A nanobody against a transferrin-binding protein B barrel domain

The target is the transferrin-binding protein B C-lobe/N-lobe beta barrel domain-containing protein from Balneolaceae.

Target sequence: MPSSFFAQQSQEAQTLKGRIVAQVSQEDMKIIDVGDVSGHSVMLLRAKGLAFLENGEVAEVTATEIIDDINGNATYWGYEILTFEDGSTVANKFEGNSTTSRDGKFVDFEGTFTYTQGTGRFAGIEGSGTHEGRNYASSGAGFYVNFEGTFTLSSN

Starting nanobody, numbered sequentially like the target: EVQLVESGGGLVQPGGSLRLSCAASGRISIVNYYGWFRQAPGKGRELVASINTYNGETYYPDSVEGRFTISRDNAKRMVYLQMNSLRAEDTAVYYCAALVGSGMGGGWLYWGQGTQVTVSS

Folding the sequences together gives this model.
């Protein structure tokens, strides 16, 4: 009886969907001029915030990101970790593109991610998703990210 | 790091003109935009002009368009704000700022100390 119930659950597709609200840690930010063309820099940064899931859960978020910027238009990649209240974690590798608005008020971004690691109830996570968001650059209020990931939990 | 130092504020009568200056130094090669912000007592900071360092494109909100002009002198590393037809509601502390980066980390990260502009009859 118990073994047949567990075998079915590990193969079903599941969804994590929600919105992150976060801010960058200015203390951890590094910006280095590349020097090949005008306005080309590489940034390394950390961000922290909360993820509000559609199922009502809240997770803590940390991100480590590298941004390859040319005059306010960039490609980026990085790693993000969600930590749930039960101590379970899920990590992803993300990448995407961003564009600074003509007035410099906003930076809009979009991209994809792949789950790389899970612990607790997310052990064995495999899957991917998409994201999009906006950095409120002129006010310094922070940024939001809307995301949706689809995953399975691999097990024997 | 980028350093910005404003000057040129003062007292002026309505309808008058004033020119603000901003000296930029340090790693200015990473600056994507320069901008002027203002902050009146009890209000948030408001962007009133910006200039793209790559193509020179400028932006002004409706409240100042046609009255304010941002410009640069790259050789002198200076940013200017020409303010004409000044009104009482233009009274504020004016800040020069620099936008660097993009993505989640892009922002107006470098600020001057501010210069007071007072428009009174």
């Amino acid at each position: 009886m118990p073994s047949s119930f567990f075998a079915q659950q590990s193969q079903e597709a599941q969804t994590l969907k929600g919105r992150i609200v976060a801010q960058v840690s200015q203390e951890d930010m590094k910006i280095i001029d590349v020097g090949d063309v005008s306005g080309h820099s590489v940034m390394l940064l950390r961000a922290k915030g909360l993820a509000f899931l559609e199922n009502g859960e809240v997770a803590e978020v940390t991100a480590t990101e590298i941004i390859d910027d040319i005059n306010g238009n960039a490609t980026y990649w990085g790693y993000e970790i969600l930590t749930f209240e039960d101590g379970s974690t899920v990590a992803n590798k993300f990448e995407g593109n961003s564009t600074t608005s003509r007035d410099g008020k906003f930076v809009d971004f979009e991209g994809t991610f792949t789950y790389t690691q899970g612990t607790g109830r997310f052990a064995g996570i495999e899957g991917s998703g998409t994201h999009e968001g906006r950095n409120y650059a002129s006010s310094g209020a922070g940024f939001y990210v809307n995301f949706e990931g689809t995953f399975t939990l691999s097990s024997n | 790091e980028v350093q910005l130092v404003e000057s040129g504020g003062g007292l002026v009568q309505p309808g008058g003109s004033l020119r603000l200056s901003c000296a930029a130094s340090g790693r200015i090669s990473i600056v994507n935009y320069y901008g002027w912000f203002r902050q009146a007592p009890g209000k948030g900071r408001e962007l009133v002009a910006s200039i793209n360092t790559y193509n020179g494109e400028t932006y002004y909100p409706d409240s100042v368009e046609g009255r304010f002009t941002i410009s640069r002198d790259n050789a002198k590393r200076m940013v200017y704000l020409q303010m004409n037809s000044l009104r009482a509601e233009d009274t504020a502390v004016y800040y020069c700022a620099a936008l660097v980066g993009s993505g989640m980390g892009g922002g107006w990260l470098y600020w001057g100390q501010g210069t007071q502009v007072t428009v009174s009859s």

All structures and binding effects described here are computed predictions rather than measurements.

Trial 1 applies S50A+G105P to the starting design, the first template (the best design so far). Predicted binding is much weaker. Alanine lacks the hydroxyl that binder S50 offers the backbone of target D103, and proline restricts the CDR3 loop. No reliable pose emerges, so the cause is uncertain.

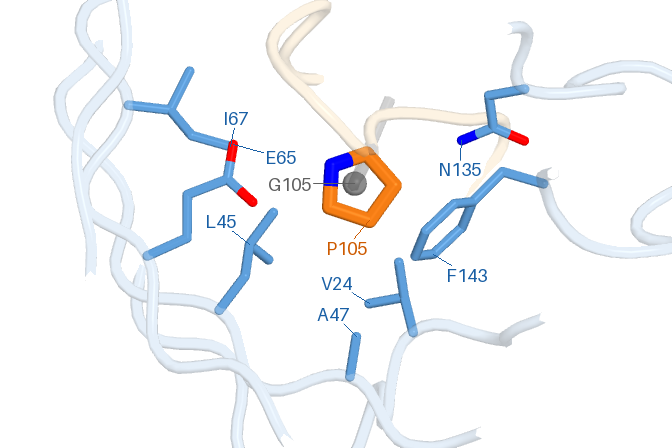
G105P near target L45, E65 and N135, with the old side chain gray, the new one orange and target residues blue. Here and below, any dashes link polar atoms that lie close in one sampled model; some don't hold up in repeat predictions, and the text doesn't count them.

After W108Y in trial 2, the binder is expected to lose affinity relative to the template. In CDR3, W108 bonds to the backbone of target G104 and rests on target S138, whereas the tyrosine meets target Q26 and M29. Binder S102 also changes partners, suggesting that the loop settles differently.

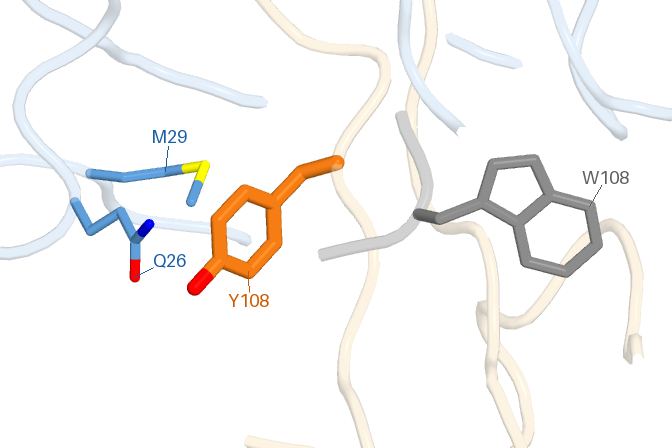
W108Y with target Q26 and M29, the old binder overlaid on the new pose.

Upon Y33F+S102G in trial 3, the complex is predicted to form more readily, and both mutations enter the template. In CDR1, F33 gives up the tyrosine's hydrogen bonds but extends its packing from target T100 and R102 to D103 and G104. Glycine sheds the serine's bonds to target G72 and S98, while the backbones of binder M104 and G105 gain bonds to target E65. A more pliable CDR3 may seat better, though neither mutation is tested alone.

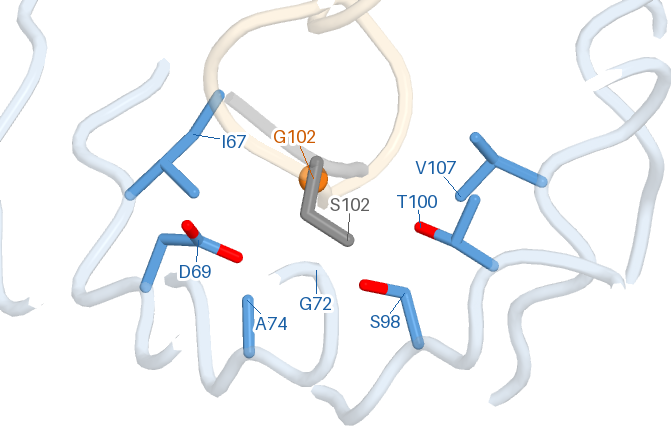
S102G among target D69, G72 and S98.

With V100P+M104F in trial 4, modelled binding is far weaker than for the template. Binder V100 lies against target I31 and M43, and binder M104 fills a pocket lined by target E65, Y76, F94, F109 and F143. A rigid ring may fit there less well than a flexible chain, but without a dependable pose this is conjecture.

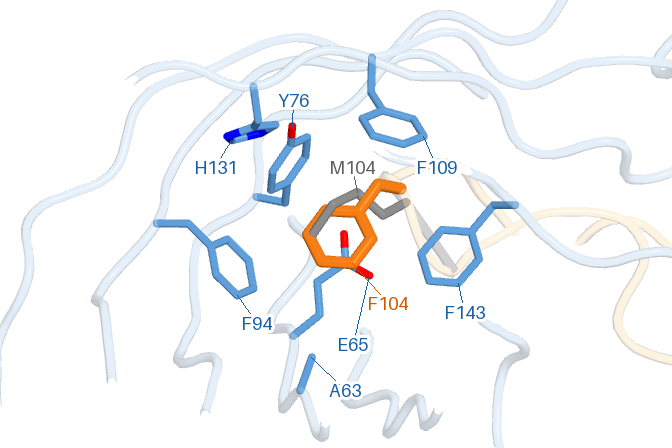
M104F beside target Y76, F94, F109 and F143.

Trial 5, R27Y+M104L, brings a predicted loss in affinity. In CDR1, Y27 bonds to the backbone of target D33 instead of I31. Leucine retains target F109 and F143 but loses Y76, F94 and the backbone bond to E65. Its shorter, branched chain may fill the pocket less completely, although either mutation could be responsible.

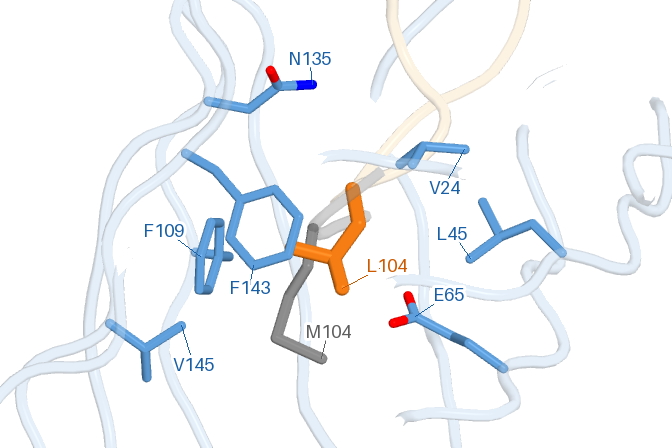
L104 from the M104L mutation, with target E65, F109 and F143.

Upon E57L in trial 6, the complex is expected to form about as readily, and the template stands. This CDR2 glutamate only grazes target R102, and leucine finds no lasting partner, so little appears to be at stake.

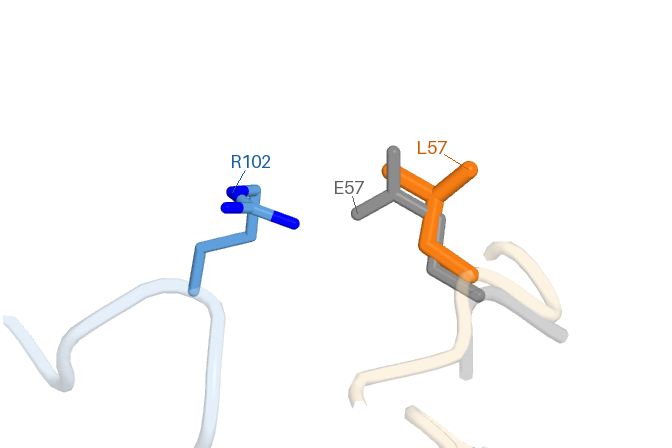
E57L near target R102.

With I30R+Y54I in trial 7, predicted binding is weaker. In CDR1, R30 leaves target S41 but gains a salt bridge to target D33 and a bond to the backbone of target I31, a bond that binder R27 loses. The arginines may compete for one site. In CDR2, I54 touches target N71 as the tyrosine does.

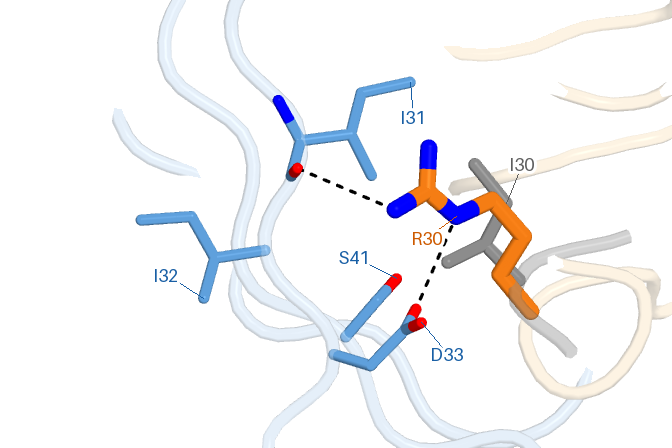
I30R with target I31, D33 and S41.

After Y59R+G103P in trial 8, computed affinity falls sharply. In CDR2, R59 loses the tyrosine's hold on target K105 and brings positive charge close to target R102. Proline adds packing, but the backbone bond from binder G103 to target S98 disappears, as do those from binder M104 to target E65 and N135. Both repulsion and a distorted CDR3 are plausible causes.

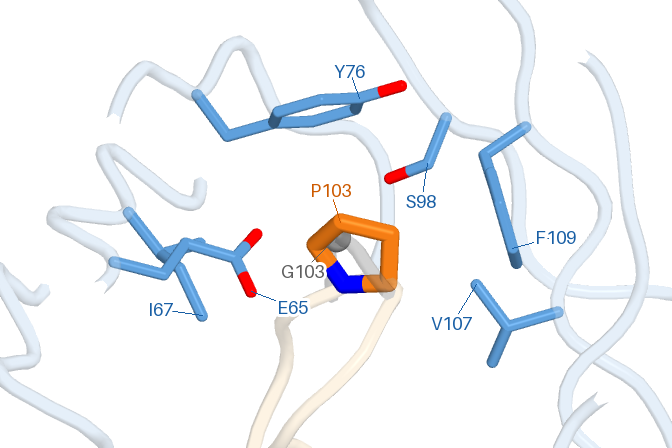
G103P among target E65, I67, Y76 and S98.

Upon S29D+G105H in trial 9, the modelled complex forms much less readily. Binder S29 hydrogen-bonds to target D33, and aspartate replaces that bond with a meeting of like charges. Histidine gains packing on target V24, L45 and F143, but binder M104 loses F143 and binder V100 loses target I31, which suggests crowding.

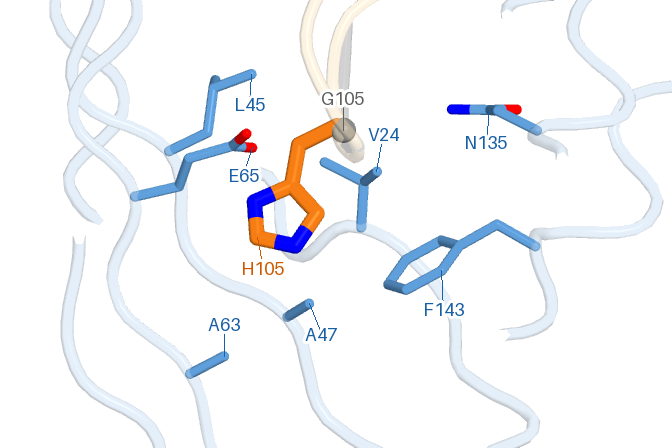
G105H among target V24, L45, E65 and F143.

Trial 10 returns to W108Y, now alongside F33 and G102. Predicted binding is stronger, and the mutation joins the template. This time tyrosine preserves the tryptophan's bond to the backbone of target G104 and its packing on target G104, A137 and S138, while binder Y110 gains target I31. The contrast with trial 2 suggests that a mutation's value depends on how the surrounding loop sits.

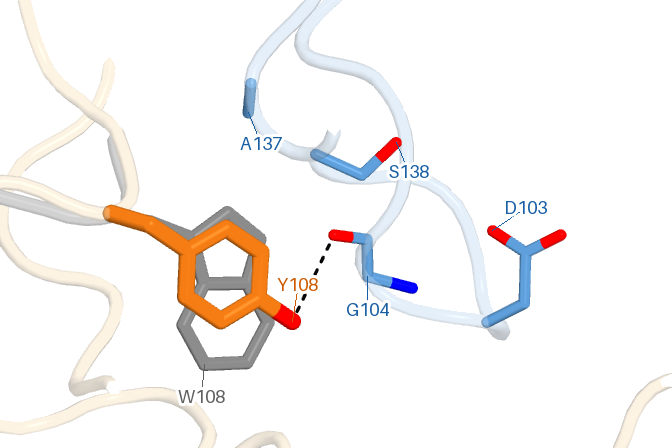
W108Y with target G104, A137 and S138.

After S29G+G101A in trial 11, a large loss in affinity is expected. Glycine at binder position 29 exchanges the bond to target D33 for a backbone bond to target G39. In CDR3, A101 presses on target G72 and T100, and binder N32 loses its bond to G72. Even a methyl group may be intrusive here.

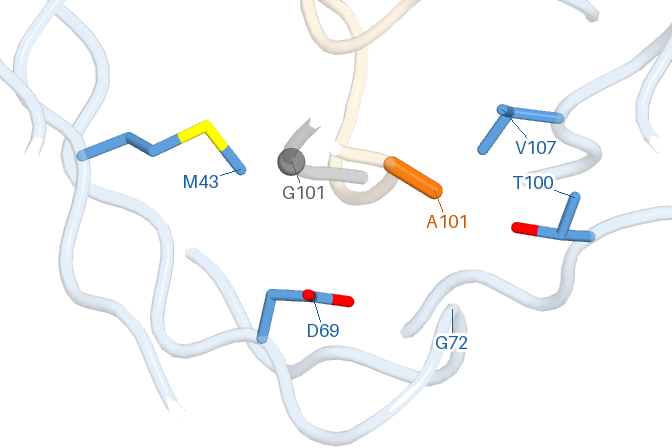
G101A near target G72 and T100.

Upon V100P+Y110R in trial 12, the complex is predicted to form far less readily. Proline keeps the valine's contacts with target I31 and M43, but arginine abandons the tyrosine's packing on I31 and only brushes target Q26. Binder N32 again loses its bond to target G72. Lost hydrophobic cover or a stiffer CDR3 could account for the result.

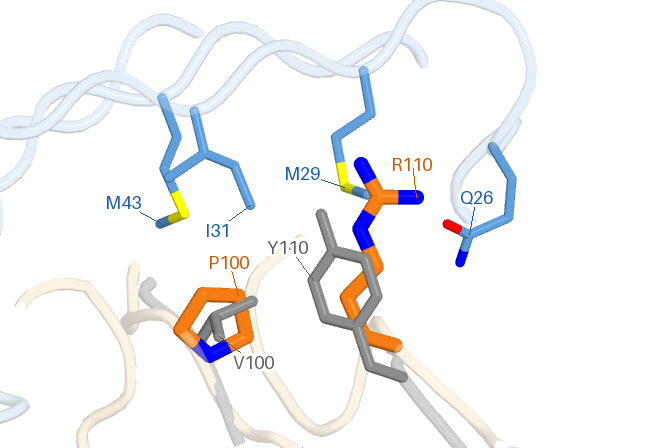
V100P+Y110R with target Q26, I31 and M43.

With G101H+G103W in trial 13, modelled binding is much weaker. Two rings replace CDR3 glycines, one of which, G103, bonds through its backbone to target S98. The loop probably lacks room for them, but no trustworthy pose shows this.

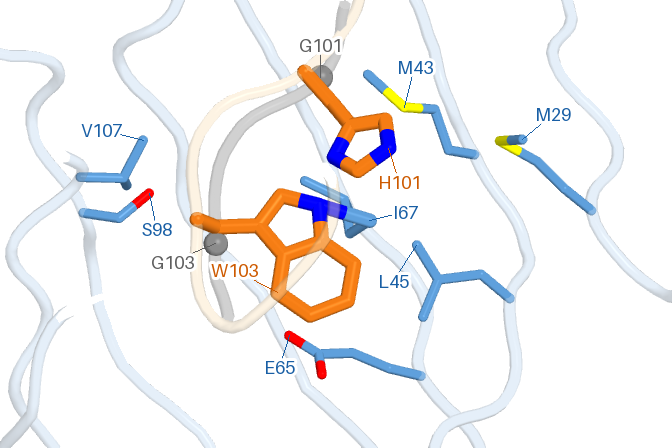
G101H+G103W near target M43, I67, S98 and V107.

Trial 14, N32G, causes a steep drop in predicted affinity. This CDR1 asparagine bonds to target D69 and the backbone of G72 and lies against N71, which glycine scarcely reaches. Binder F33, Y59 and V100 lose contacts too, so the amide seems to position much of the interface.

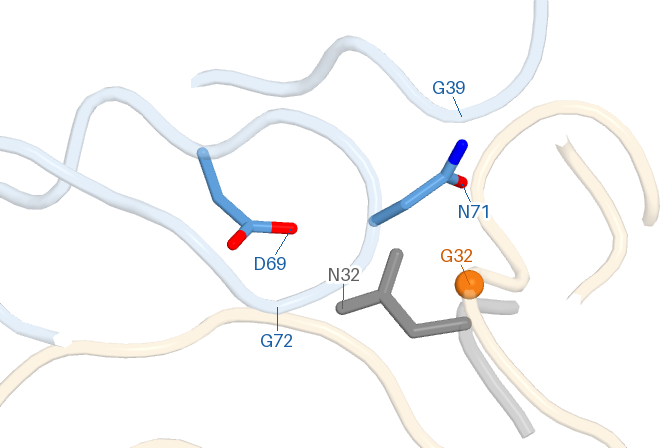
N32G with target D69, N71 and G72.

Upon S29T+G102D in trial 15, the complex is expected to form much less readily. Threonine preserves the serine's bond to target D33. Aspartate gains bonds to target N73, S98 and T100 but sits near the acidic target D69. Repulsion is the likelier explanation, and the added hydrogen bonds evidently do not compensate.

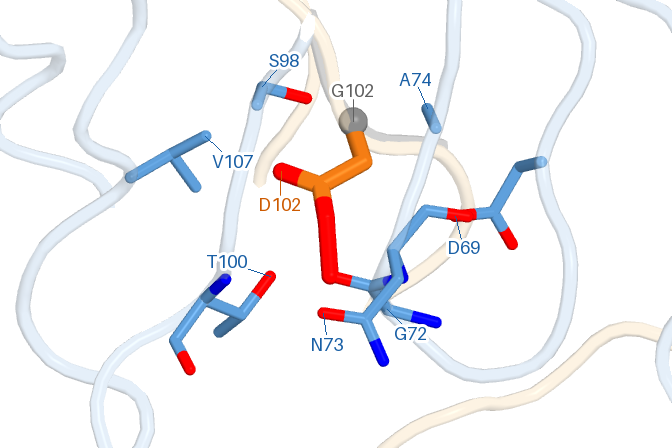
G102D among target D69, N73, S98 and T100.

With Y108F in trial 16, predicted binding is far weaker. Removing only the hydroxyl eliminates the bond to the backbone of target G104, and the ring leaves G104 and S138 and hardly meets A137. A hydrogen-bond donor, which both tryptophan and tyrosine carry, appears to hold this ring in place.

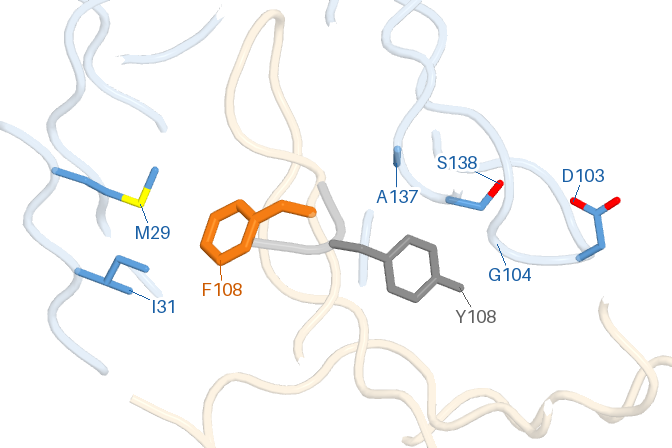
Y108F near target G104, A137 and S138.

After E57D+M104R in trial 17, the binder is predicted to gain affinity, and both mutations enter the template. Binder E57 by now forms a salt bridge with target R102, which aspartate retains. Arginine keeps most of the methionine's packing and both backbone bonds, and adds a salt bridge to target E80. Its long, unbranched chain seems suited to an aromatic pocket containing an acid, though the mutations are not separated. Meanwhile binder R27 gains a salt bridge to target D33 as binder S29 lets go.

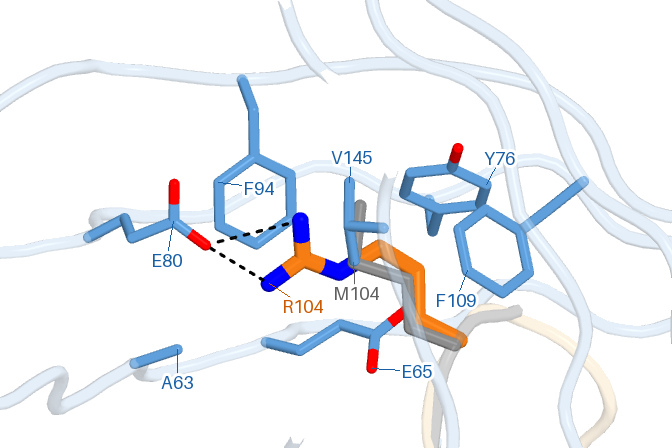
M104R with target E65, Y76, E80, F94 and F109.

Upon Y59W in trial 18, the modelled complex forms about as readily, and the template is kept. Both rings lie against target D103 and K105, so the larger one finds no new partner.

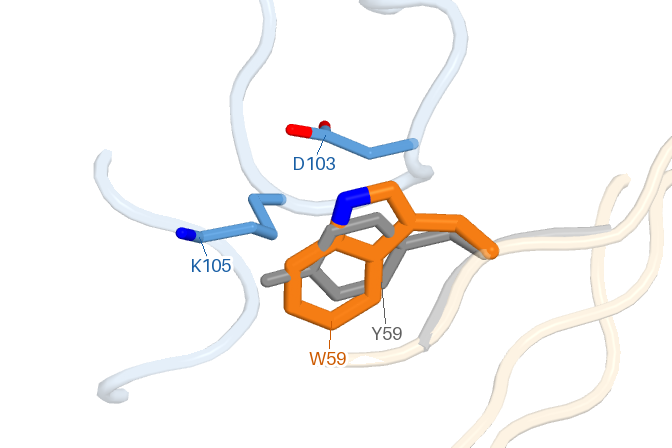
Y59W with target D103 and K105.

The best design overall, from trial 17, carries Y33F+E57D+S102G+M104R+W108Y. It is predicted to bind far better than the starting nanobody, with a confidently modelled interface.

Final sequence: EVQLVESGGGLVQPGGSLRLSCAASGRISIVNFYGWFRQAPGKGRELVASINTYNGDTYYPDSVEGRFTISRDNAKRMVYLQMNSLRAEDTAVYYCAALVGGGRGGGYLYWGQGTQVTVSS

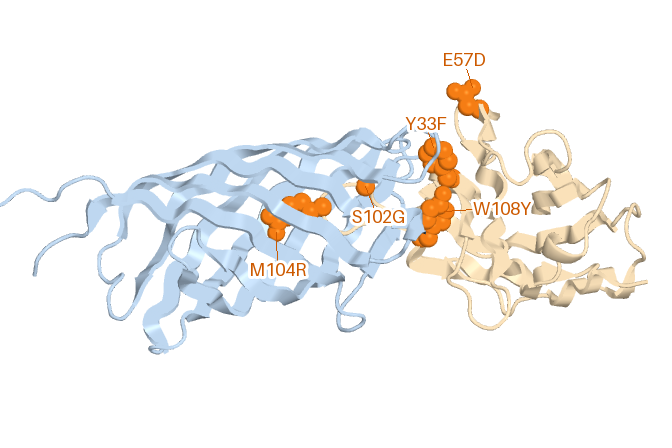
The whole final complex, with the target pale blue, the binder pale orange and side chains that differ from the start as orange spheres.

The predictions favor a glycine-rich CDR3 whose backbone bonds to target E65, S98 and N135. Binder position 104 does best with a long, flexible side chain, notably an arginine that passes the target's aromatic residues to reach E80. Position 108 calls for a ring that can donate a hydrogen bond to the backbone of target G104, preferably tyrosine once F33 and G102 are present. The binder's N32 is the clearest anchor outside CDR3, holding target D69 and G72.

Around these, the favored binder has arginine at 27 facing target D33, hydrophobic residues at 30 and 100 against target I31, and aromatic rings at 33 and 59 along the target loop from T100 to K105. Position 57 is tolerant. The predictions argue against removing the polar groups at binder positions 32 and 108 and, on the evidence of paired mutations, against proline in CDR3, bulk at 101, 103 or 105, acids beside target D33 or D69, and positive charge beside target R102.